Substitutions in a minibinder against a Micromonosporaceae polyketide cyclase/dehydrase/lipid transport protein

The target was a polyketide cyclase/dehydrase/lipid transport protein from Micromonosporaceae.

Target sequence: MSGALGGLMIVVERSLAVTAAPPLALGYLADFGNTAVWDPVVRQSIRNGAGPIVPGVSWRQVCRLLGITTELTYTLVTSEPGRLLFHGRNEGATCVDTVVVRAAPSGCEVTYRVELEVHGLAKLASRLIKMEFEKVGNRGAAALTQALNSLAPAAP

Starting binder sequence: SKKQERDVYAFKAFKKKMRQNFLAIIKALEEEEGVSEEKRAENKENARLLKEDLKAIEKEADRQIEKIKNGEPVDEDNVKFANFVVAPMQ

In silico complex, binder last:
Amino acid sequence: MSGALGGLMIVVERSLAVTAAPPLALGYLADFGNTAVWDPVVRQSIRNGAGPIVPGVSWRQVCRLLGITTELTYTLVTSEPGRLLFHGRNEGATCVDTVVVRAAPSGCEVTYRVELEVHGLAKLASRLIKMEFEKVGNRGAAALTQALNSLAPAAP
Amino acid sequence: SKKQERDVYAFKAFKKKMRQNFLAIIKALEEEEGVSEEKRAENKENARLLKEDLKAIEKEADRQIEKIKNGEPVDEDNVKFANFVVAPMQ
């Protein structure tokens, strides 16, 4: 089993409709420190360094899943109109978060996709991890919707 | 050696953590109420598959522990991950 497992990828994706305008939603999501507000997996998300949020900035993030507390470093890799890409990693896992924001009549639609690859023996637990991520993903989507809807829906 | 003892401890801690998590979720699936017959059947099948996963995890962890005790080469990715599980954020 060990060493015979390929790169098994766990994917969880949610789309949500919010009342924030696209640039406002994108700005909120670009600050990965805000994941501590809405993501039930995230206990802390502390920016490394200071300055404007541009590709290359990173956060030290404390996460808890399945009773396991871990630390990852997340880096903003891509920041484009309507799209963000973050890479997270530590010794046990590699994550890719892709955020797409599209204009919609009531504000915007946000699609948040997490691709998780666990390493070593944890690959054998992929079914359990995916099941738990689906459940926390539902809670996260609801909380993110509330957070984004709390932003000013239309600036001047 | 100290490294060997640490690595064996890490795999044992990993097994314990995985067993706790698997059994809790299996129990929740088997005991979920107020669901359709289709969902109940799905839960039962998922519980069965998780039991198979847990057996595979425990078998592989035991194999790694025996390798360490016998001085045999181990998969370093597994050693890194087991140590990752037992060295949580302070």

All structures and binding outcomes described here were predicted computationally, and none was measured.

In round 1, p.Arg63Ser was predicted to be tolerated, with no appreciable change from the starting design. Neither arginine nor serine at this helix 2 position made a steady contact with the target, which probably explained why losing a long, charged side chain mattered so little. The starting design remained the baseline.

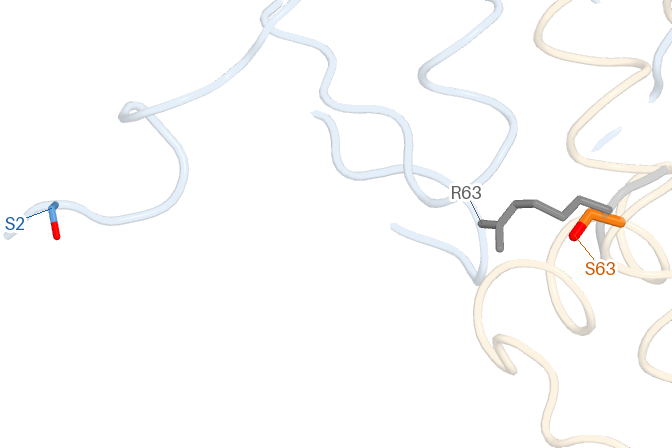
The p.Arg63Ser site with target Ser2, showing the old side chain in gray, the new one in orange and the target in blue. Only one of the repeated predictions is pictured each time, with dashes for its possible hydrogen bonds; only those that persist from model to model count as bonds in the text.

Round 2 introduced p.Ile25Lys and gave a better predicted binder. In helix 1, Ile25 had rested against target Leu128, whereas lysine reached both Leu128 and Met131. Binder Asn46 also took over from Leu29 in contacting target Met131. The long hydrocarbon stem of lysine may have covered this nonpolar patch while leaving its charged tip in water. The variant became the baseline.

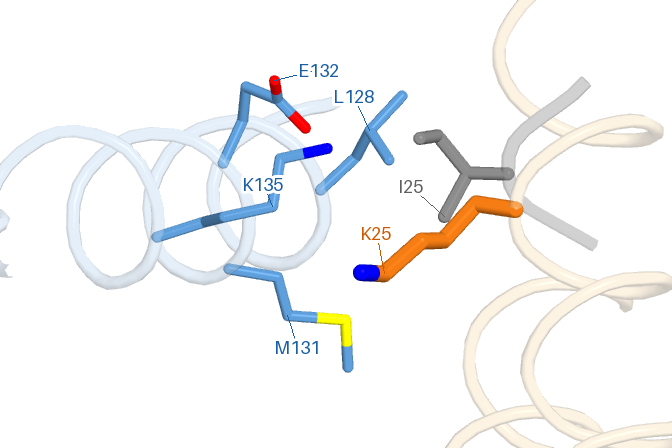
The p.Ile25Lys substitution beside target Leu128, Met131, Glu132 and Lys135.

The predicted effect of p.Phe84Glu in round 3 was neutral. Phe84, in helix 3, only grazed target Thr70 in the baseline, and glutamate formed a hydrogen bond to that residue. Exchanging a marginal nonpolar contact for a polar one that must compete with water appeared to be an even trade. Phenylalanine was retained.

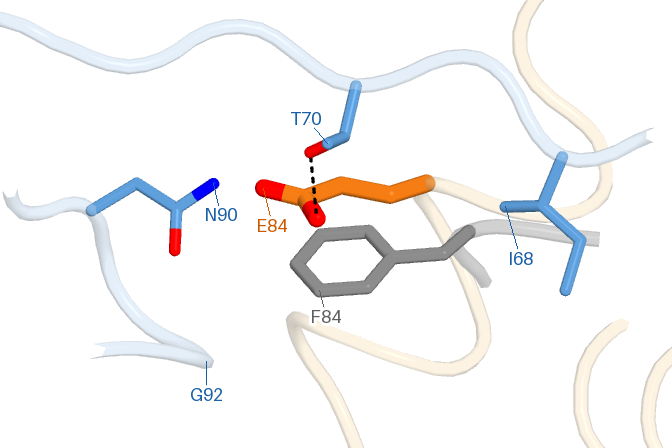
The p.Phe84Glu substitution with target Ile68, Thr70, Asn90 and Gly92.

In round 4, p.Glu60Ser was expected neither to enhance nor to reduce affinity. Glu60 in helix 2 lay against target Leu121 and Leu124, which the shorter serine scarcely reached. This suggested that the packing supplied by the glutamate stem was dispensable. The baseline was unchanged.

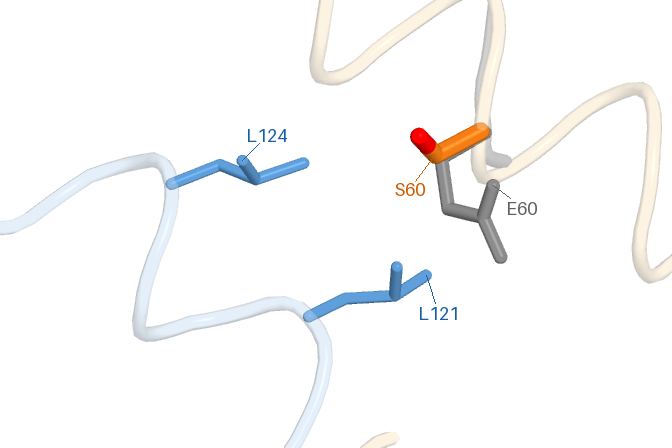
The p.Glu60Ser substitution with target Leu121 and Leu124.

Round 5 tested p.Leu50Ile, which was predicted to be tolerated. Leu50 in helix 2 contacted target Arg127, Leu128 and Met131. Isoleucine, which branches closer to the backbone, kept Arg127 and Met131 but lost Leu128. Binder Phe22 and Lys25 also covered that leucine, perhaps cushioning the loss. The substitution was not carried forward.

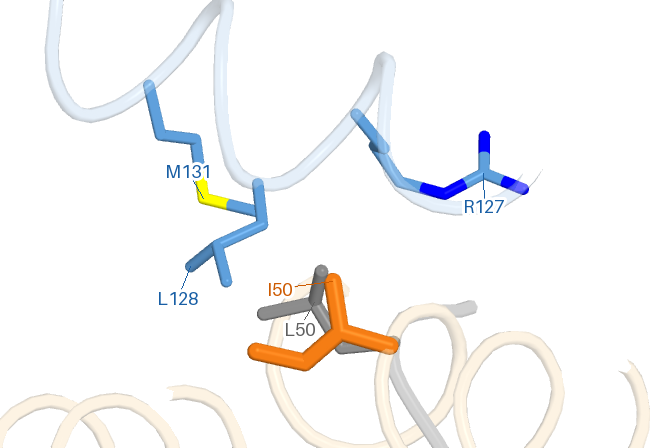
The p.Leu50Ile substitution alongside target Arg127, Leu128 and Met131.

With p.Asn21Gln in round 6, the design was about as likely to bind as the baseline, by the model. Asn21 in helix 1 packed against target Leu66 and formed a hydrogen bond to its backbone. The longer glutamine preserved the packing without the bond, implying that the bond was not essential in this setting. Asparagine stayed in place.

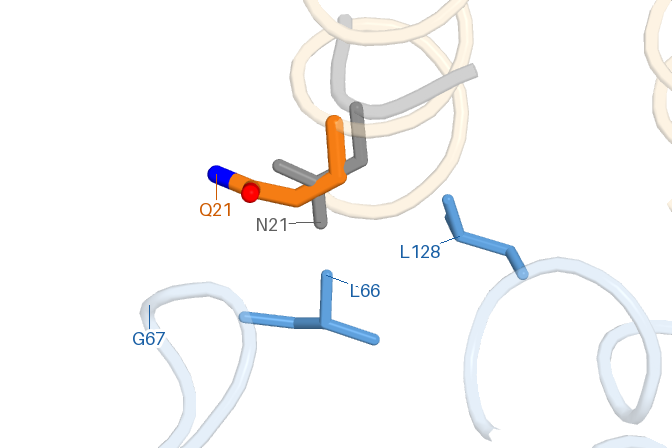
The p.Asn21Gln substitution with target Leu66, Gly67 and Leu128.

In round 7, p.Ile57Phe was predicted to be advantageous. Ile57 in helix 2 had contacted target Leu124 and Ala125, and phenylalanine lay against Leu121 and Leu124 instead. Elsewhere, binder Phe84 gained a contact with target Glu71. The broad aromatic ring plausibly covered the leucines on this target helix more fully than isoleucine could. It joined Lys25 in the new baseline.

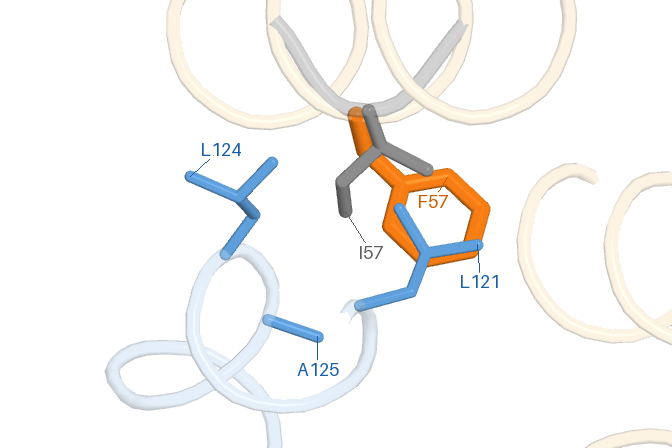
The p.Ile57Phe substitution beside target Leu121, Leu124 and Ala125.

Round 8 combined p.Lys17Arg/p.Glu60Arg, and the result was neither a better nor a poorer predicted binder. In helix 1, Lys17 had touched target Gly67. Arginine added a hydrogen bond to that residue's backbone and packing against target Ile68, but came close to the like charge of target Arg64. In helix 2, Arg60 contacted target Leu121 and Leu124, as glutamate had.

Elsewhere, binder Asp77 replaced Asn78 against target Gly120, and binder Asn83 gained a backbone hydrogen bond with target Thr70 and contact with Asn90. Binder Phe84 lost target Glu71. Gains and penalties may have cancelled, although neither substitution was examined alone. The pair was not adopted.

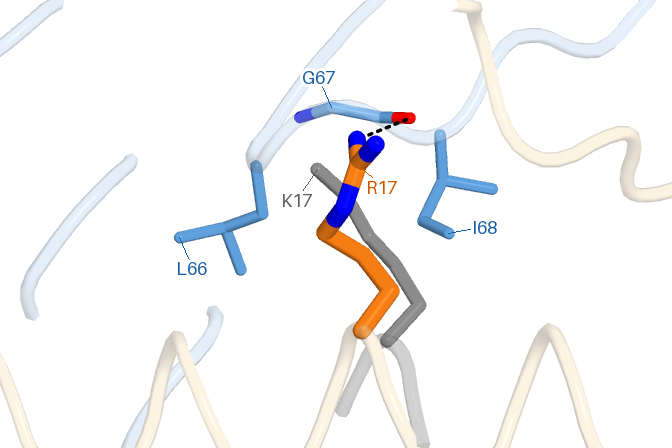
The p.Lys17Arg substitution with target Leu66, Gly67 and Ile68.

The round 9 substitution, p.Leu49Lys, was predicted to be tolerated. Like leucine, lysine at this helix 2 position packed against target Arg127, though it brought a positive charge close to the arginine's own. Its flexibility and access to water may have softened the repulsion. The baseline kept leucine.

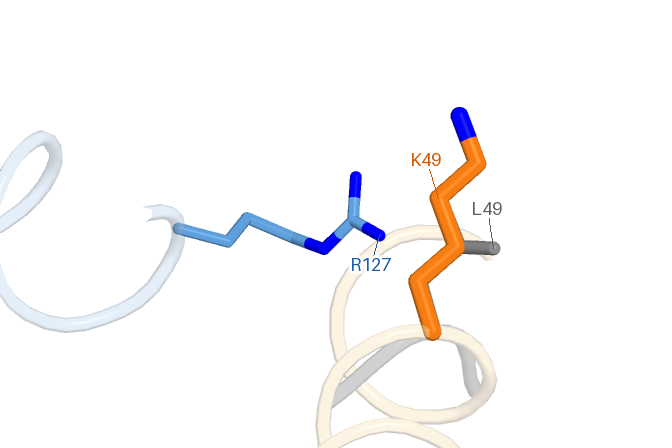
The p.Leu49Lys substitution next to target Arg127.

For p.Lys80Asp in round 10, the predicted effect was negligible. Both side chains at this helix 3 position contacted target Glu91, despite their opposite charges. Binder Asp77 gained packing against target Gly120 and a salt bridge with target Lys123, while binder Phe84 exchanged its contact with target Glu71 for a backbone hydrogen bond with Thr70. These rearrangements may have offset any cost of reversing the charge. The variant was set aside.

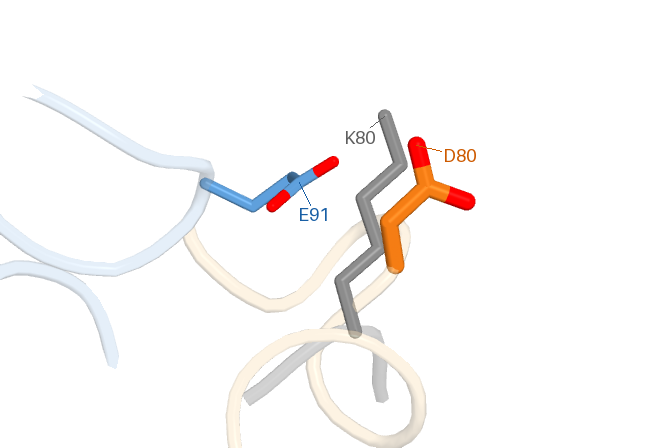
The p.Lys80Asp substitution next to target Glu91.

Round 11 introduced p.Lys80His/p.Phe84Lys, which was expected to enhance affinity. Both positions lay in helix 3. Where Lys80 had contacted only target Glu91, histidine formed hydrogen bonds to target Thr70 and Asn90 and packed against Asn90, Glu91 and Gly92. Lys84 kept the contact that phenylalanine had made with target Thr70 but lost Glu71.

A compact ring able to donate and accept hydrogen bonds seemed well suited to this polar surface of strands and loop. However, neither substitution was tested alone, so the gain could be assigned only to the pair. Both entered the baseline.

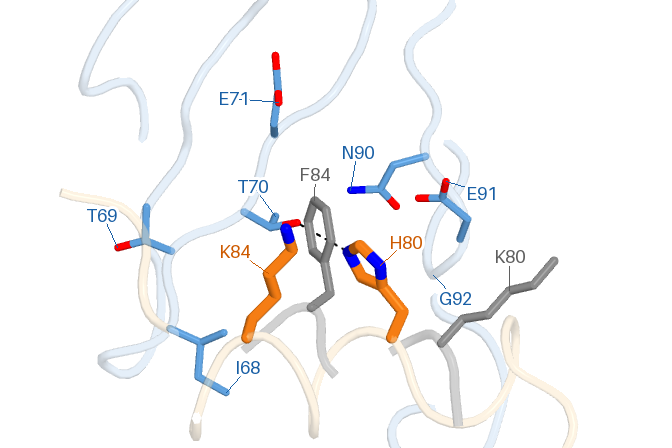
The p.Lys80His/p.Phe84Lys substitutions with target Ile68 to Glu71 and Asn90 to Gly92.

In round 12, p.Phe22Trp left the design about equally likely to bind, by the model. Phe22 in helix 1 sat against target Ala125 and Leu128, and tryptophan extended this footprint to Leu124. Phenylalanine apparently supplied enough nonpolar surface already, and it was retained.

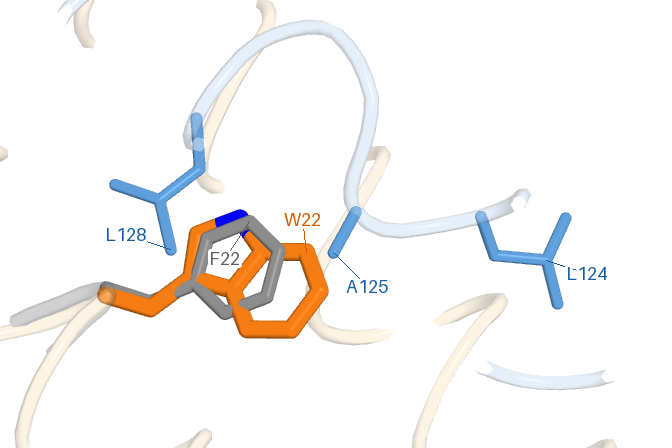
The p.Phe22Trp substitution with target Leu124, Ala125 and Leu128.

Round 13 paired p.Asn21Val/p.Leu49Glu and produced a poorer predicted binder. Val21 in helix 1 still touched target Leu66, but its side chain could not make asparagine's hydrogen bond to the backbone. Glu49 in helix 2 kept the packing against target Arg127 and added a salt bridge. Binder His80 gained a hydrogen bond to target Glu91 but lost the one to Thr70, and binder Lys84 formed a salt bridge with Glu91. Binder Phe14 lost contact with target Ile68 and Ala122.

Because glutamine at position 21 had given up the same backbone bond without a predicted penalty, that loss alone was an unconvincing explanation. A broader shift in how the binder sat may have outweighed the new salt bridges, but the roles of the two substitutions could not be separated. Neither was kept.

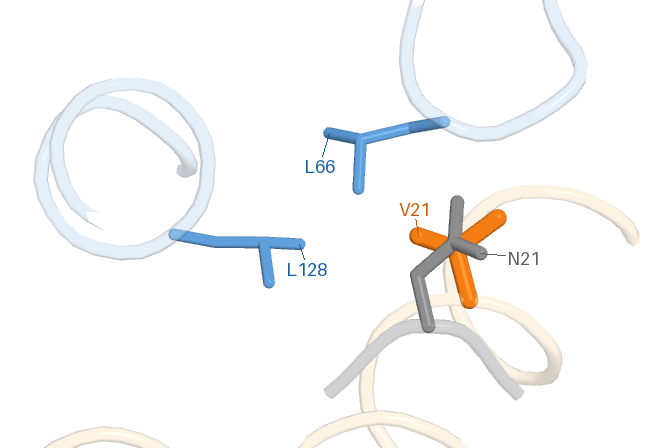
The p.Asn21Val substitution with target Leu66 and Leu128.

The predicted effect of p.Asp77Asn in round 14 was neutral. Asp77 in helix 3 made only glancing contact with target Glu91 and Gly92, and asparagine brushed the same residues along with His119. The position seemed too peripheral for removal of its charge to matter, and the baseline stood.

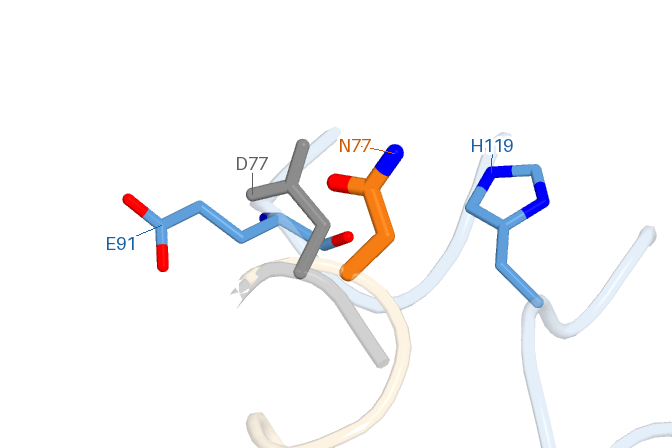
The p.Asp77Asn substitution with target Glu91 and His119.

In round 15, p.Phe22Val/p.Asp53Tyr was predicted to be severely damaging. In the baseline, Phe22 in helix 1 covered target Ala125 and Leu128, and Asp53 in helix 2 formed a salt bridge with target Arg127. The variant could not be placed reliably on the target, so its contacts were unknown. Valine may have left a gap in the hydrophobic packing, and bulky, neutral tyrosine could not have preserved the salt bridge. Either change or both could have been responsible, and the pair was rejected.

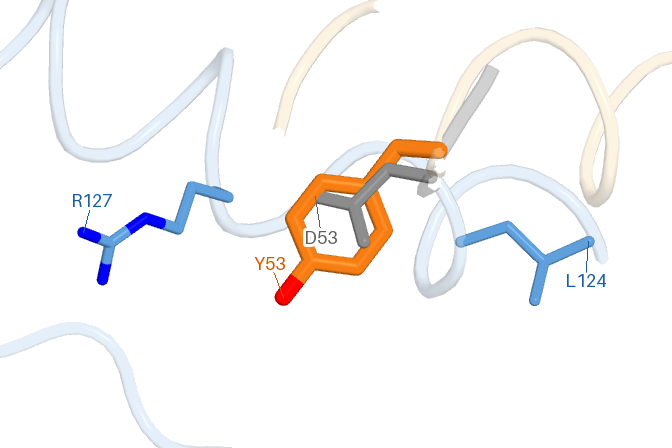
The p.Asp53Tyr substitution with target Leu124 and Arg127.

The best design was therefore the baseline from round 11, p.Ile25Lys/p.Ile57Phe/p.Lys80His/p.Phe84Lys. It was a far better predicted binder than the starting design, and its interface was modelled with confidence.

Final binder sequence: SKKQERDVYAFKAFKKKMRQNFLAKIKALEEEEGVSEEKRAENKENARLLKEDLKAFEKEADRQIEKIKNGEPVDEDNVHFANKVVAPMQ

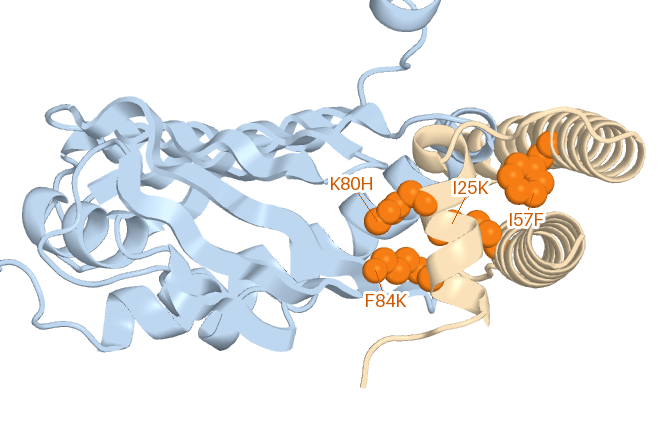
The whole final complex, with the target in pale blue, the binder in pale orange and side chains that differ from the start as orange spheres.

Overall, the predictions favored broad nonpolar coverage of the target's helical surface from Leu121 to Met131. Binder Phe11, Phe14, Phe22, Leu50, Phe57 and Phe81 supplied much of it, with Asp53 providing a negative charge opposite target Arg127. An aromatic ring at binder position 57 and a long lysine at position 25 were each preferred to isoleucine. Against the more polar target surface around Thr70 and Asn90, the favored combination was a hydrogen-bonding histidine at binder position 80 with lysine at 84. Binder Lys17, Asn21, Val85 and Met89 extended the interface over the target's loop and strands between Val62 and Glu71.

The substitutions tried singly at binder positions 21, 49, 50, 60, 63 and 77 made little predicted difference, as did a larger ring at 22, so an added contact did not in itself signal an improvement. The predictions argued against shrinking Phe22 while replacing the acidic Asp53, and against combining valine at 21 with glutamate at 49, even though that pair created new salt bridges.